Biochemist: The target is a PadR-type transcription regulator from Bacillota, possibly just one domain of it. Its sequence: MDNLQKQFKKGVLDLLVLDLLNHGDAYGYEIISQLDKASDGYYLMKEGSLYPVLYRLEDKNLIQNYRQASEADRAVPRKYYKITEDGIQQLALMKAEWQQFYQITNHVLKG

The starting binder is a 68-residue helical miniprotein: DRRIEEILNSEEGIELQNNFEQRVEEVLEIARRNPDGDDDDDAIDAIIDALFDLFQDALRELLRRREQ

The two are predicted to dock like this:
Amino acid sequence: MDNLQKQFKKGVLDLLVLDLLNHGDAYGYEIISQLDKASDGYYLMKEGSLYPVLYRLEDKNLIQNYRQASEADRAVPRKYYKITEDGIQQLALMKAEWQQFYQITNHVLKG
Amino acid sequence: DRRIEEILNSEEGIELQNNFEQRVEEVLEIARRNPDGDDDDDAIDAIIDALFDLFQDALRELLRRREQ
């Protein structure tokens, strides 16, 4: 995978992960799996590469984690990620910015 | 695979997952506290990818033991 394609994907991963969590809470491996399936492998260069995204979004308070057992008393609690109210507001702004970027860039490329 | 998903939902699989994520968080926290290494994002990514590979190896070993 070339360096230019890597740069483009890195610029949108925050948006994609935040949007995924807007559709429901998820644990880390689940986020990787869902993005991989939704993009037919396009966005995953290395599966570990999404964890820095989660850390960054959490550091900005756009998502948060909580621990929840999926079953009764014997279940080990699992770390889930959840979009925050600030995250929902930021996601709407990011989608609008993406649409403007997409339309303007394509207009310039067409001439 | 489907068998990996089953291991991920097992008690042992969830514990491995939690431990892996804790180690990733520690790496990222150290990187954040040393900001002059910002151009080392590729190196941080490589460390995390190596941790992820080790985690996947542990999950596969767990699966292999259960098939024995």

Where does it sit?

Structural biologist: On a target surface comprising helical Tyr29, Glu47, Gly48, Tyr51, Pro52 and Tyr55, the stretch from Val76 to Lys79, and Lys6 and Lys10. All the structures and binding effects here are computed predictions, not laboratory measurements.

Biochemist: What does E11K/F52L do to the binder? In helix 2, Glu11 only grazes the target's Arg74, Ala75 and Val76. In helix 3, Phe52 lies against target Tyr29, Ile32, Glu47, Gly48 and Tyr51.

Structural biologist: It ranks lower than the start and has no reliable pose. A smaller side chain at 52, or a positive charge near the target's Arg74, could be responsible.

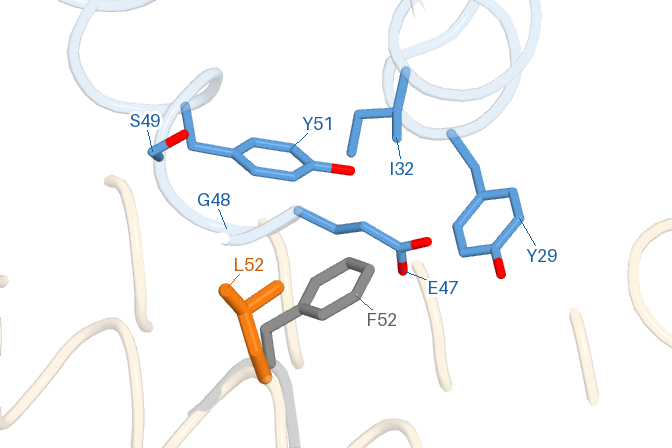
F52L overlaid on the starting pose near target Tyr29, Glu47 and Tyr51, with the old side chain gray, the new one orange and target residues blue. Only one of the repeated predictions is pictured each time, with dashes for its possible hydrogen bonds; the text counts only contacts that most of the models share.

Biochemist: And E21R? The binder's Glu21, in helix 2, rests on the target's Tyr51 and hydrogen-bonds to it.

Structural biologist: Computed binding goes down sharply, and the placement is uncertain. Arginine cannot accept that hydrogen bond, and the target's nearby Lys79 may repel it.

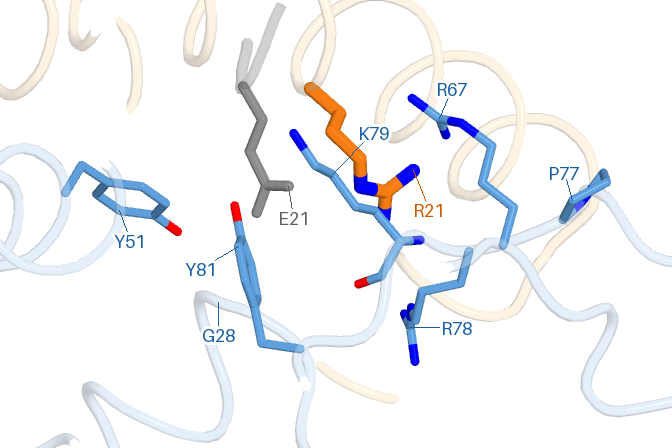
E21R overlaid on the starting pose near target Tyr51, Lys79 and Tyr81.

Biochemist: N18K/V24A changes two helix 2 residues. Asn18 hydrogen-bonds to the backbone of target Pro77, and Val24 touches target Tyr51.

Structural biologist: That is a much poorer predicted binder, again without a trustworthy pose. It may miss the short polar side chain, the hydrophobic bulk, or both.

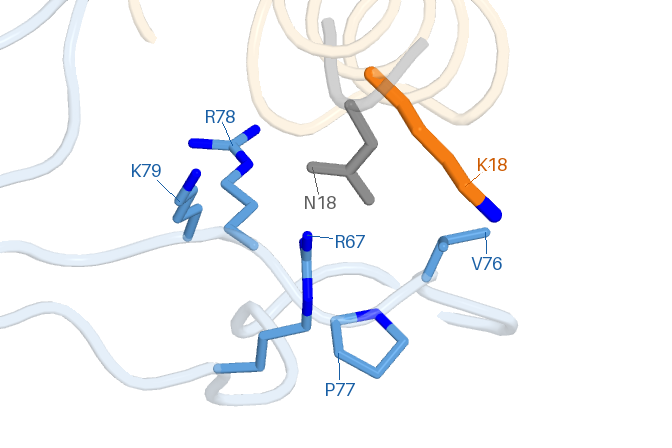
N18K near target Val76, Pro77 and Arg78.

Biochemist: What about Q17Y, also in helix 2? Gln17 just brushes the target's Tyr27, Tyr29 and Arg78.

Structural biologist: It ranks far higher and becomes the running best. Tyr17 packs against target Tyr27 and Tyr29, and hydrogen-bonds to the Tyr29 backbone and to Tyr51. The ring probably fills underused space while its hydroxyl anchors it. The binder's Phe52 loses several contacts, including Tyr29, while its Phe20 gains target Glu47.

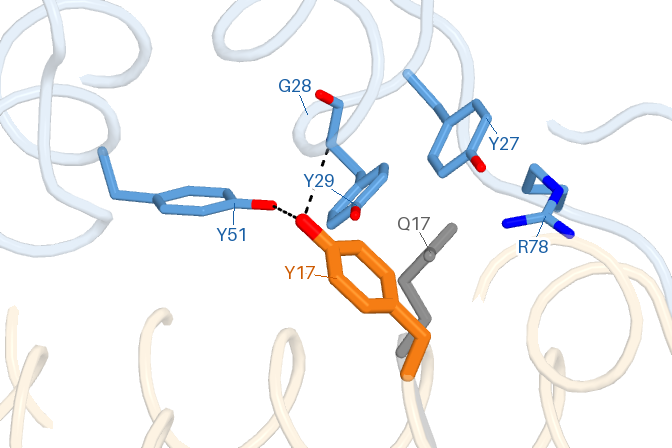
Q17Y among target Tyr27, Tyr29 and Tyr51.

Biochemist: With Tyr17 in place, how does Q56R fare? Gln56, in helix 3, now has no lasting target contact.

Structural biologist: Computed binding is essentially unchanged, so Gln56 stays. Arg56 forms a salt bridge with target Glu47, but the binder's Phe20 and Glu15 lose contacts, perhaps offsetting it.

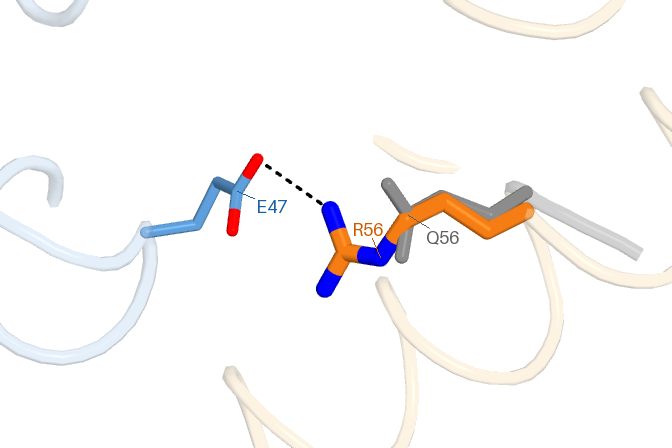
Q56R beside target Glu47.

Biochemist: And S10T? Ser10 sits in a binder loop without any persistent target contact.

Structural biologist: It ranks about level with the running best and is not kept. Threonine makes no lasting contact either, so the extra methyl probably matters little, although neighboring Glu11 gains a hydrogen bond to the backbone of target Val76.

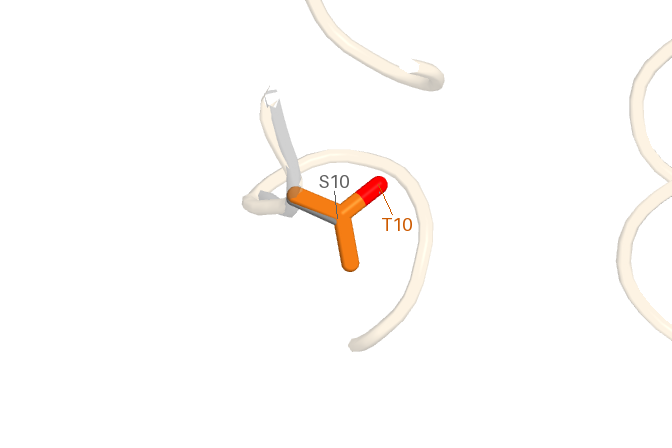
S10T, with no target residue close enough to draw.

Biochemist: E15R reverses a charge in helix 2, where Glu15 leans on the target's Val76.

Structural biologist: The effect is computed to be neutral, and Glu15 stays. Arginine leans on the same valine, suggesting that the contact uses the side chain's carbon stem, whatever its charge.

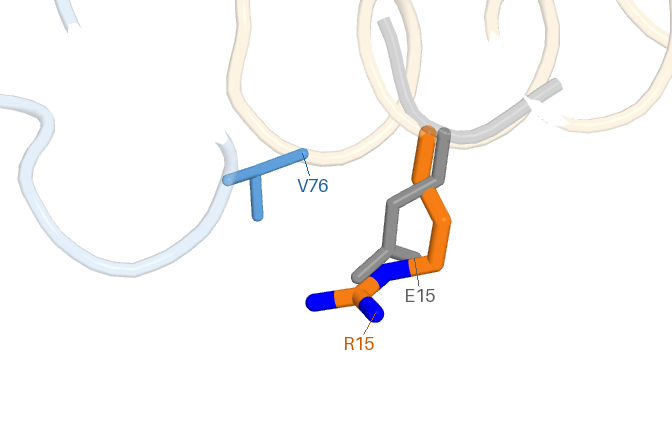
E15R beside target Val76.

Biochemist: F20Y adds a hydroxyl to Phe20, which reaches from helix 2 to the target's Glu47 and Tyr51.

Structural biologist: That is computed to be strongly unfavorable. Tyr20 keeps both contacts, and the binder's Asp45 even gains a salt bridge to target Lys6, so the contacts don't explain it. Partly burying a hydroxyl may be costly.

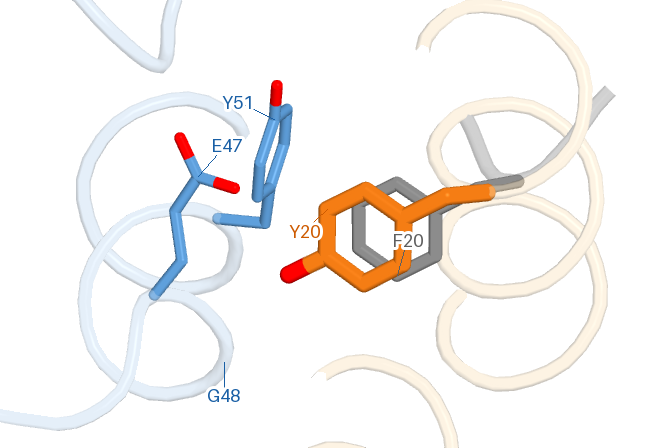
F20Y near target Glu47, Gly48 and Tyr51.

Biochemist: What about I14Y? Early in helix 2, Ile14 nestles against the target's Val76 and Arg78.

Structural biologist: The variant ranks far lower. Tyr14 retains both partners and reaches target Ser70, hydrogen-bonding to its backbone, while the binder's Glu15 loses Val76. The cause is unclear, but a compact side chain may fit this loop better.

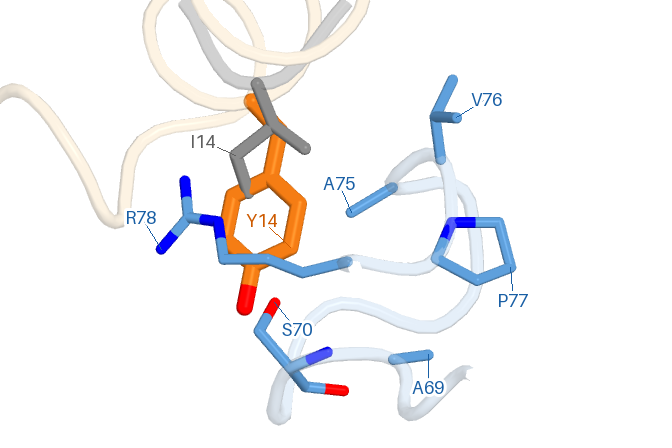
I14Y near target Ser70, Val76 and Arg78.

Biochemist: And F20Y/F52T? Phe20 touches target Glu47 and Tyr51, and Phe52 now touches only Glu47.

Structural biologist: Computed binding falls a long way. Both new residues hydrogen-bond to the backbone of target Gly48, but the binder's Asp42 loses its salt bridge to Lys6, and its Asp45 and Ile48 lose packing. F20Y alone already ranks far lower, so threonine's share is unknown.

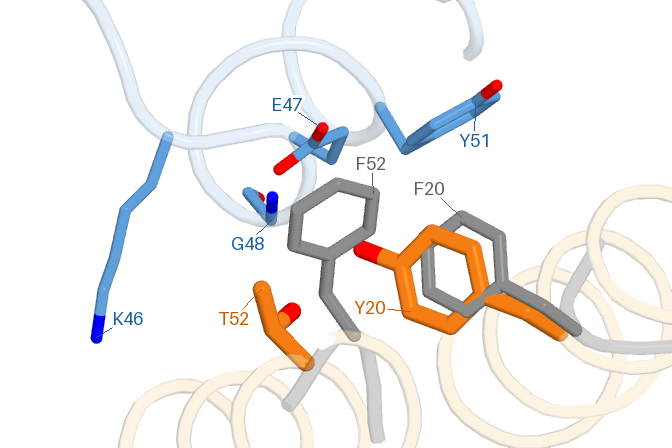
F20Y/F52T near target Glu47, Gly48 and Tyr51.

Biochemist: E21Q keeps the shape of Glu21, the partner of target Tyr51, and removes its charge.

Structural biologist: It is a far poorer predicted binder. Gln21 gives up Tyr51 and hydrogen-bonds to target Tyr81 instead. With arginine also ranking far lower, I infer that this position needs a carboxylate, a strong acceptor for tyrosine hydroxyls.

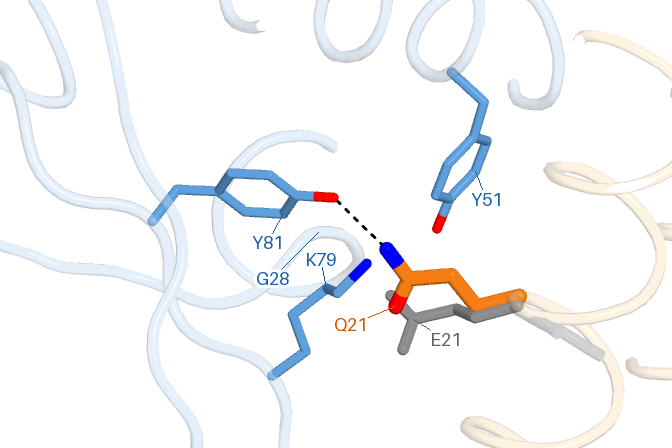
E21Q near target Tyr51, Lys79 and Tyr81.

Biochemist: F20M puts a flexible chain where Phe20 meets target Glu47 and Tyr51. What happens?

Structural biologist: Computed binding goes down. Met20 holds no stable target contact, although the binder's Phe52 picks up Tyr51. Methionine may fill the space less well than a flat ring.

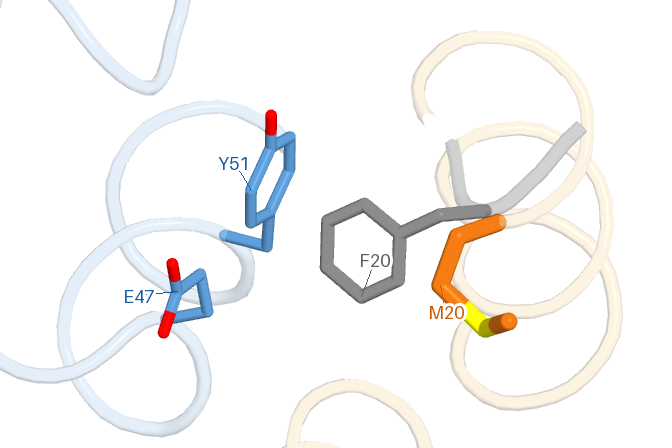
F20M near target Glu47 and Tyr51.

Biochemist: And F20W, with a larger ring against those same two target residues?

Structural biologist: The mutation is computed to be unfavorable, though Trp20 keeps both contacts. Considering tyrosine and methionine too, the position seems to favor phenylalanine's particular size and nonpolar ring, possibly for packing within the binder.

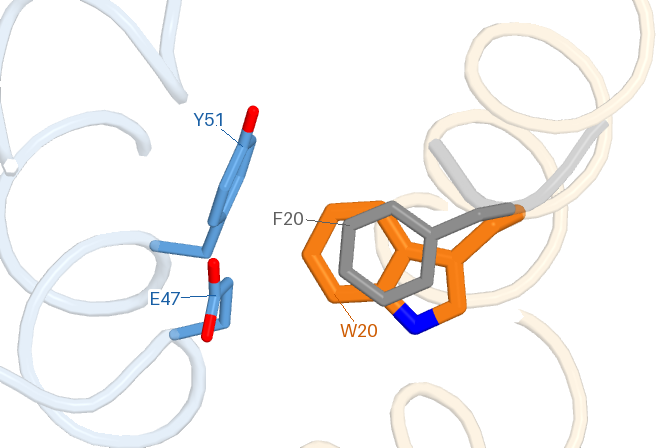
F20W near target Glu47 and Tyr51.

Biochemist: L8V/F20N changes that phenylalanine along with Leu8 in helix 1. Leu8 lies on target Tyr29, and its backbone hydrogen-bonds to target Arg78.

Structural biologist: It ranks much lower, with no dependable pose. Valine may not reach Tyr29, and asparagine is small and polar, but the two effects cannot be separated.

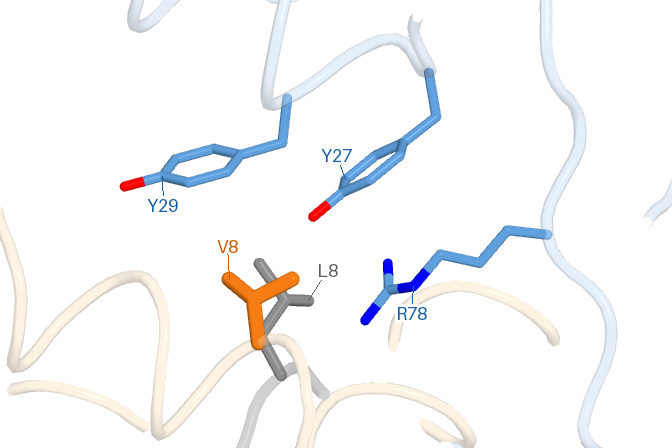
L8V near target Tyr27, Tyr29 and Arg78.

Biochemist: What of E25F/D45E? Glu25, in helix 2, forms a salt bridge with target Lys79. Asp45, in helix 3, touches target Gly48.

Structural biologist: This is a better predicted binder and the new running best. Phe25 packs against target Tyr51 and Tyr55, while Glu45 keeps Gly48 and forms a salt bridge with Lys6. The binder's Glu21 also gains a hydrogen bond to target Tyr81. Aromatic packing and a longer acid are both plausible contributors.

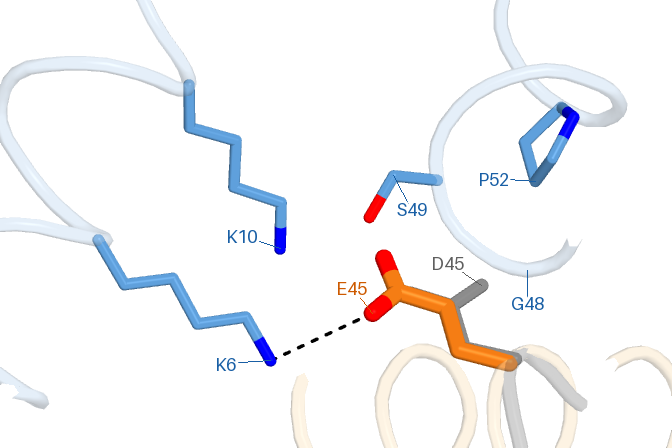
D45E near target Lys6, Lys10 and Gly48.

Biochemist: From there, E45D/I48V shortens two helix 3 residues. Glu45 contacts target Lys6 and Gly48, and Ile48 covers target Glu47, Gly48 and Pro52.

Structural biologist: Computed binding drops, so neither is kept. Asp45 still pairs with Lys6 but leaves Gly48, and Val48 touches only Gly48. Looser packing is a likely cause, though this pair cannot show which residue matters more.

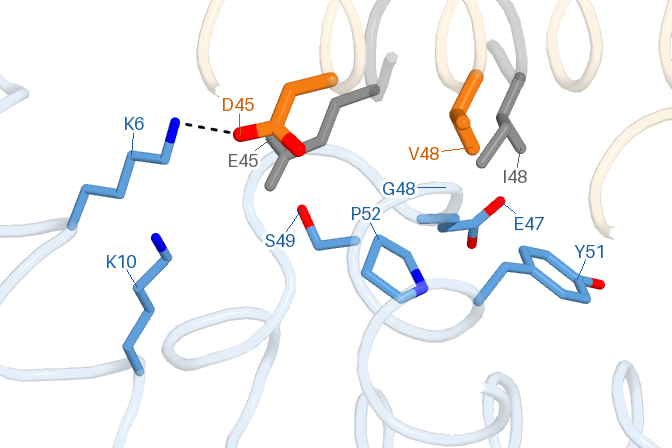
E45D/I48V near target Lys6, Glu47, Gly48 and Pro52.

Biochemist: How about Q56R with Phe25 and Glu45 present? Gln56 still has no regular partner on the target.

Structural biologist: Here it is computed to be favorable and becomes the running best. Arg56 again bridges to target Glu47. The binder's Phe25 gains target Tyr81 and its Phe52 gains Tyr51, while Phe20 loses both its contacts. The same mutation was neutral before, so its value seems to depend on the surrounding packing.

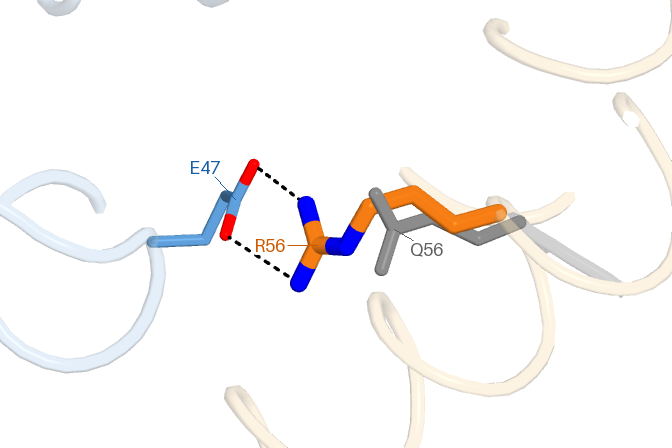
Q56R beside target Glu47, in the binder carrying Phe25 and Glu45.

Biochemist: And Y17L/D49G? Tyr17 has its packing and hydrogen bonds among target Tyr27, Tyr29 and Tyr51. Asp49, in helix 3, touches target Lys46 and hydrogen-bonds to the Gly48 backbone, but lies near the like-charged Glu47.

Structural biologist: It ranks far lower. Leu17 keeps only Tyr27, and Gly49 has no lasting contact. Losing the tyrosine's network probably hurts, as the Q17Y result suggests, but glycine could also weaken the helix.

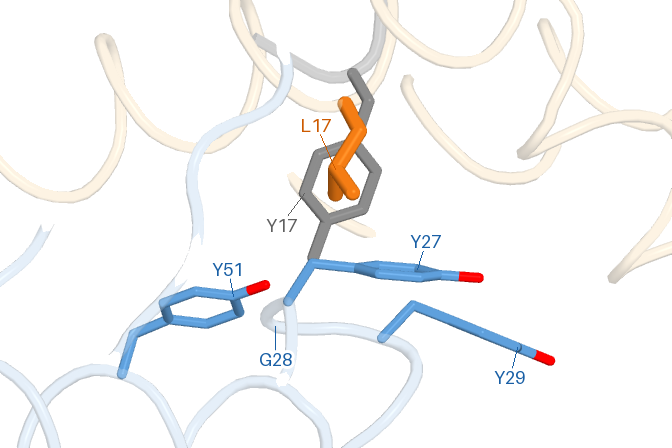
Y17L near target Tyr27, Tyr29 and Tyr51.

Biochemist: Which design is best overall?

Structural biologist: The one carrying Q17Y/E25F/D45E/Q56R. It ranks far above the start, with a confidently predicted interface: DRRIEEILNSEEGIELYNNFEQRVFEVLEIARRNPDGDDDDDAIEAIIDALFDLFRDALRELLRRREQ

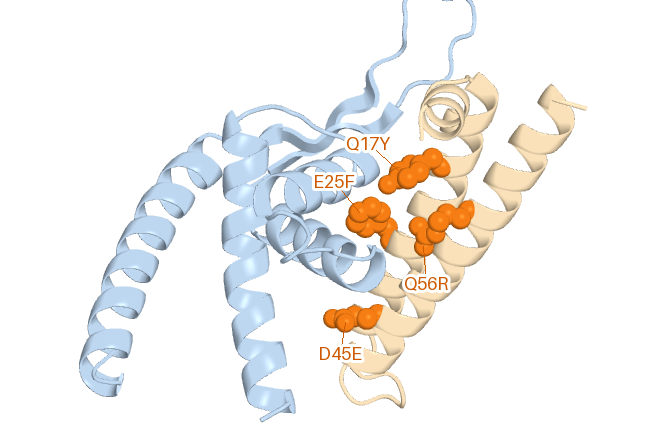
The final complex, with the target pale blue, the binder pale orange and side chains that differ from the start as orange spheres.

Biochemist: So what does this target want from a binder?

Structural biologist: The predictions favor a helix 2 that complements the target's tyrosines. Binder position 17 wants tyrosine, to pack against target Tyr27 and Tyr29 and hydrogen-bond there, and position 21 wants glutamate, facing target Tyr51 and Tyr81. Phenylalanine is preferred at 20, even though it has no steady target contact in the final model, and compact isoleucine at 14.

On helix 3, arginine at 56 pairs with target Glu47, with a predicted benefit only once Phe25 and Glu45 are present. Those two are supported as a pair, with Phe25 against target Tyr51, Tyr55 and Tyr81, and Glu45 against Gly48. The binder's Leu8, Asn18, Val24, Ile48, Asp49 and Phe52 look worth keeping, though each was changed only in combination. Positions 10 and 15 tolerate the substitutions tried.

The predictions argue against neutralizing or reversing the charge at 21, putting tyrosine at 14 or 20, or trimming the side chains that pack against the target. An added hydrogen bond alone is no assurance of better computed binding.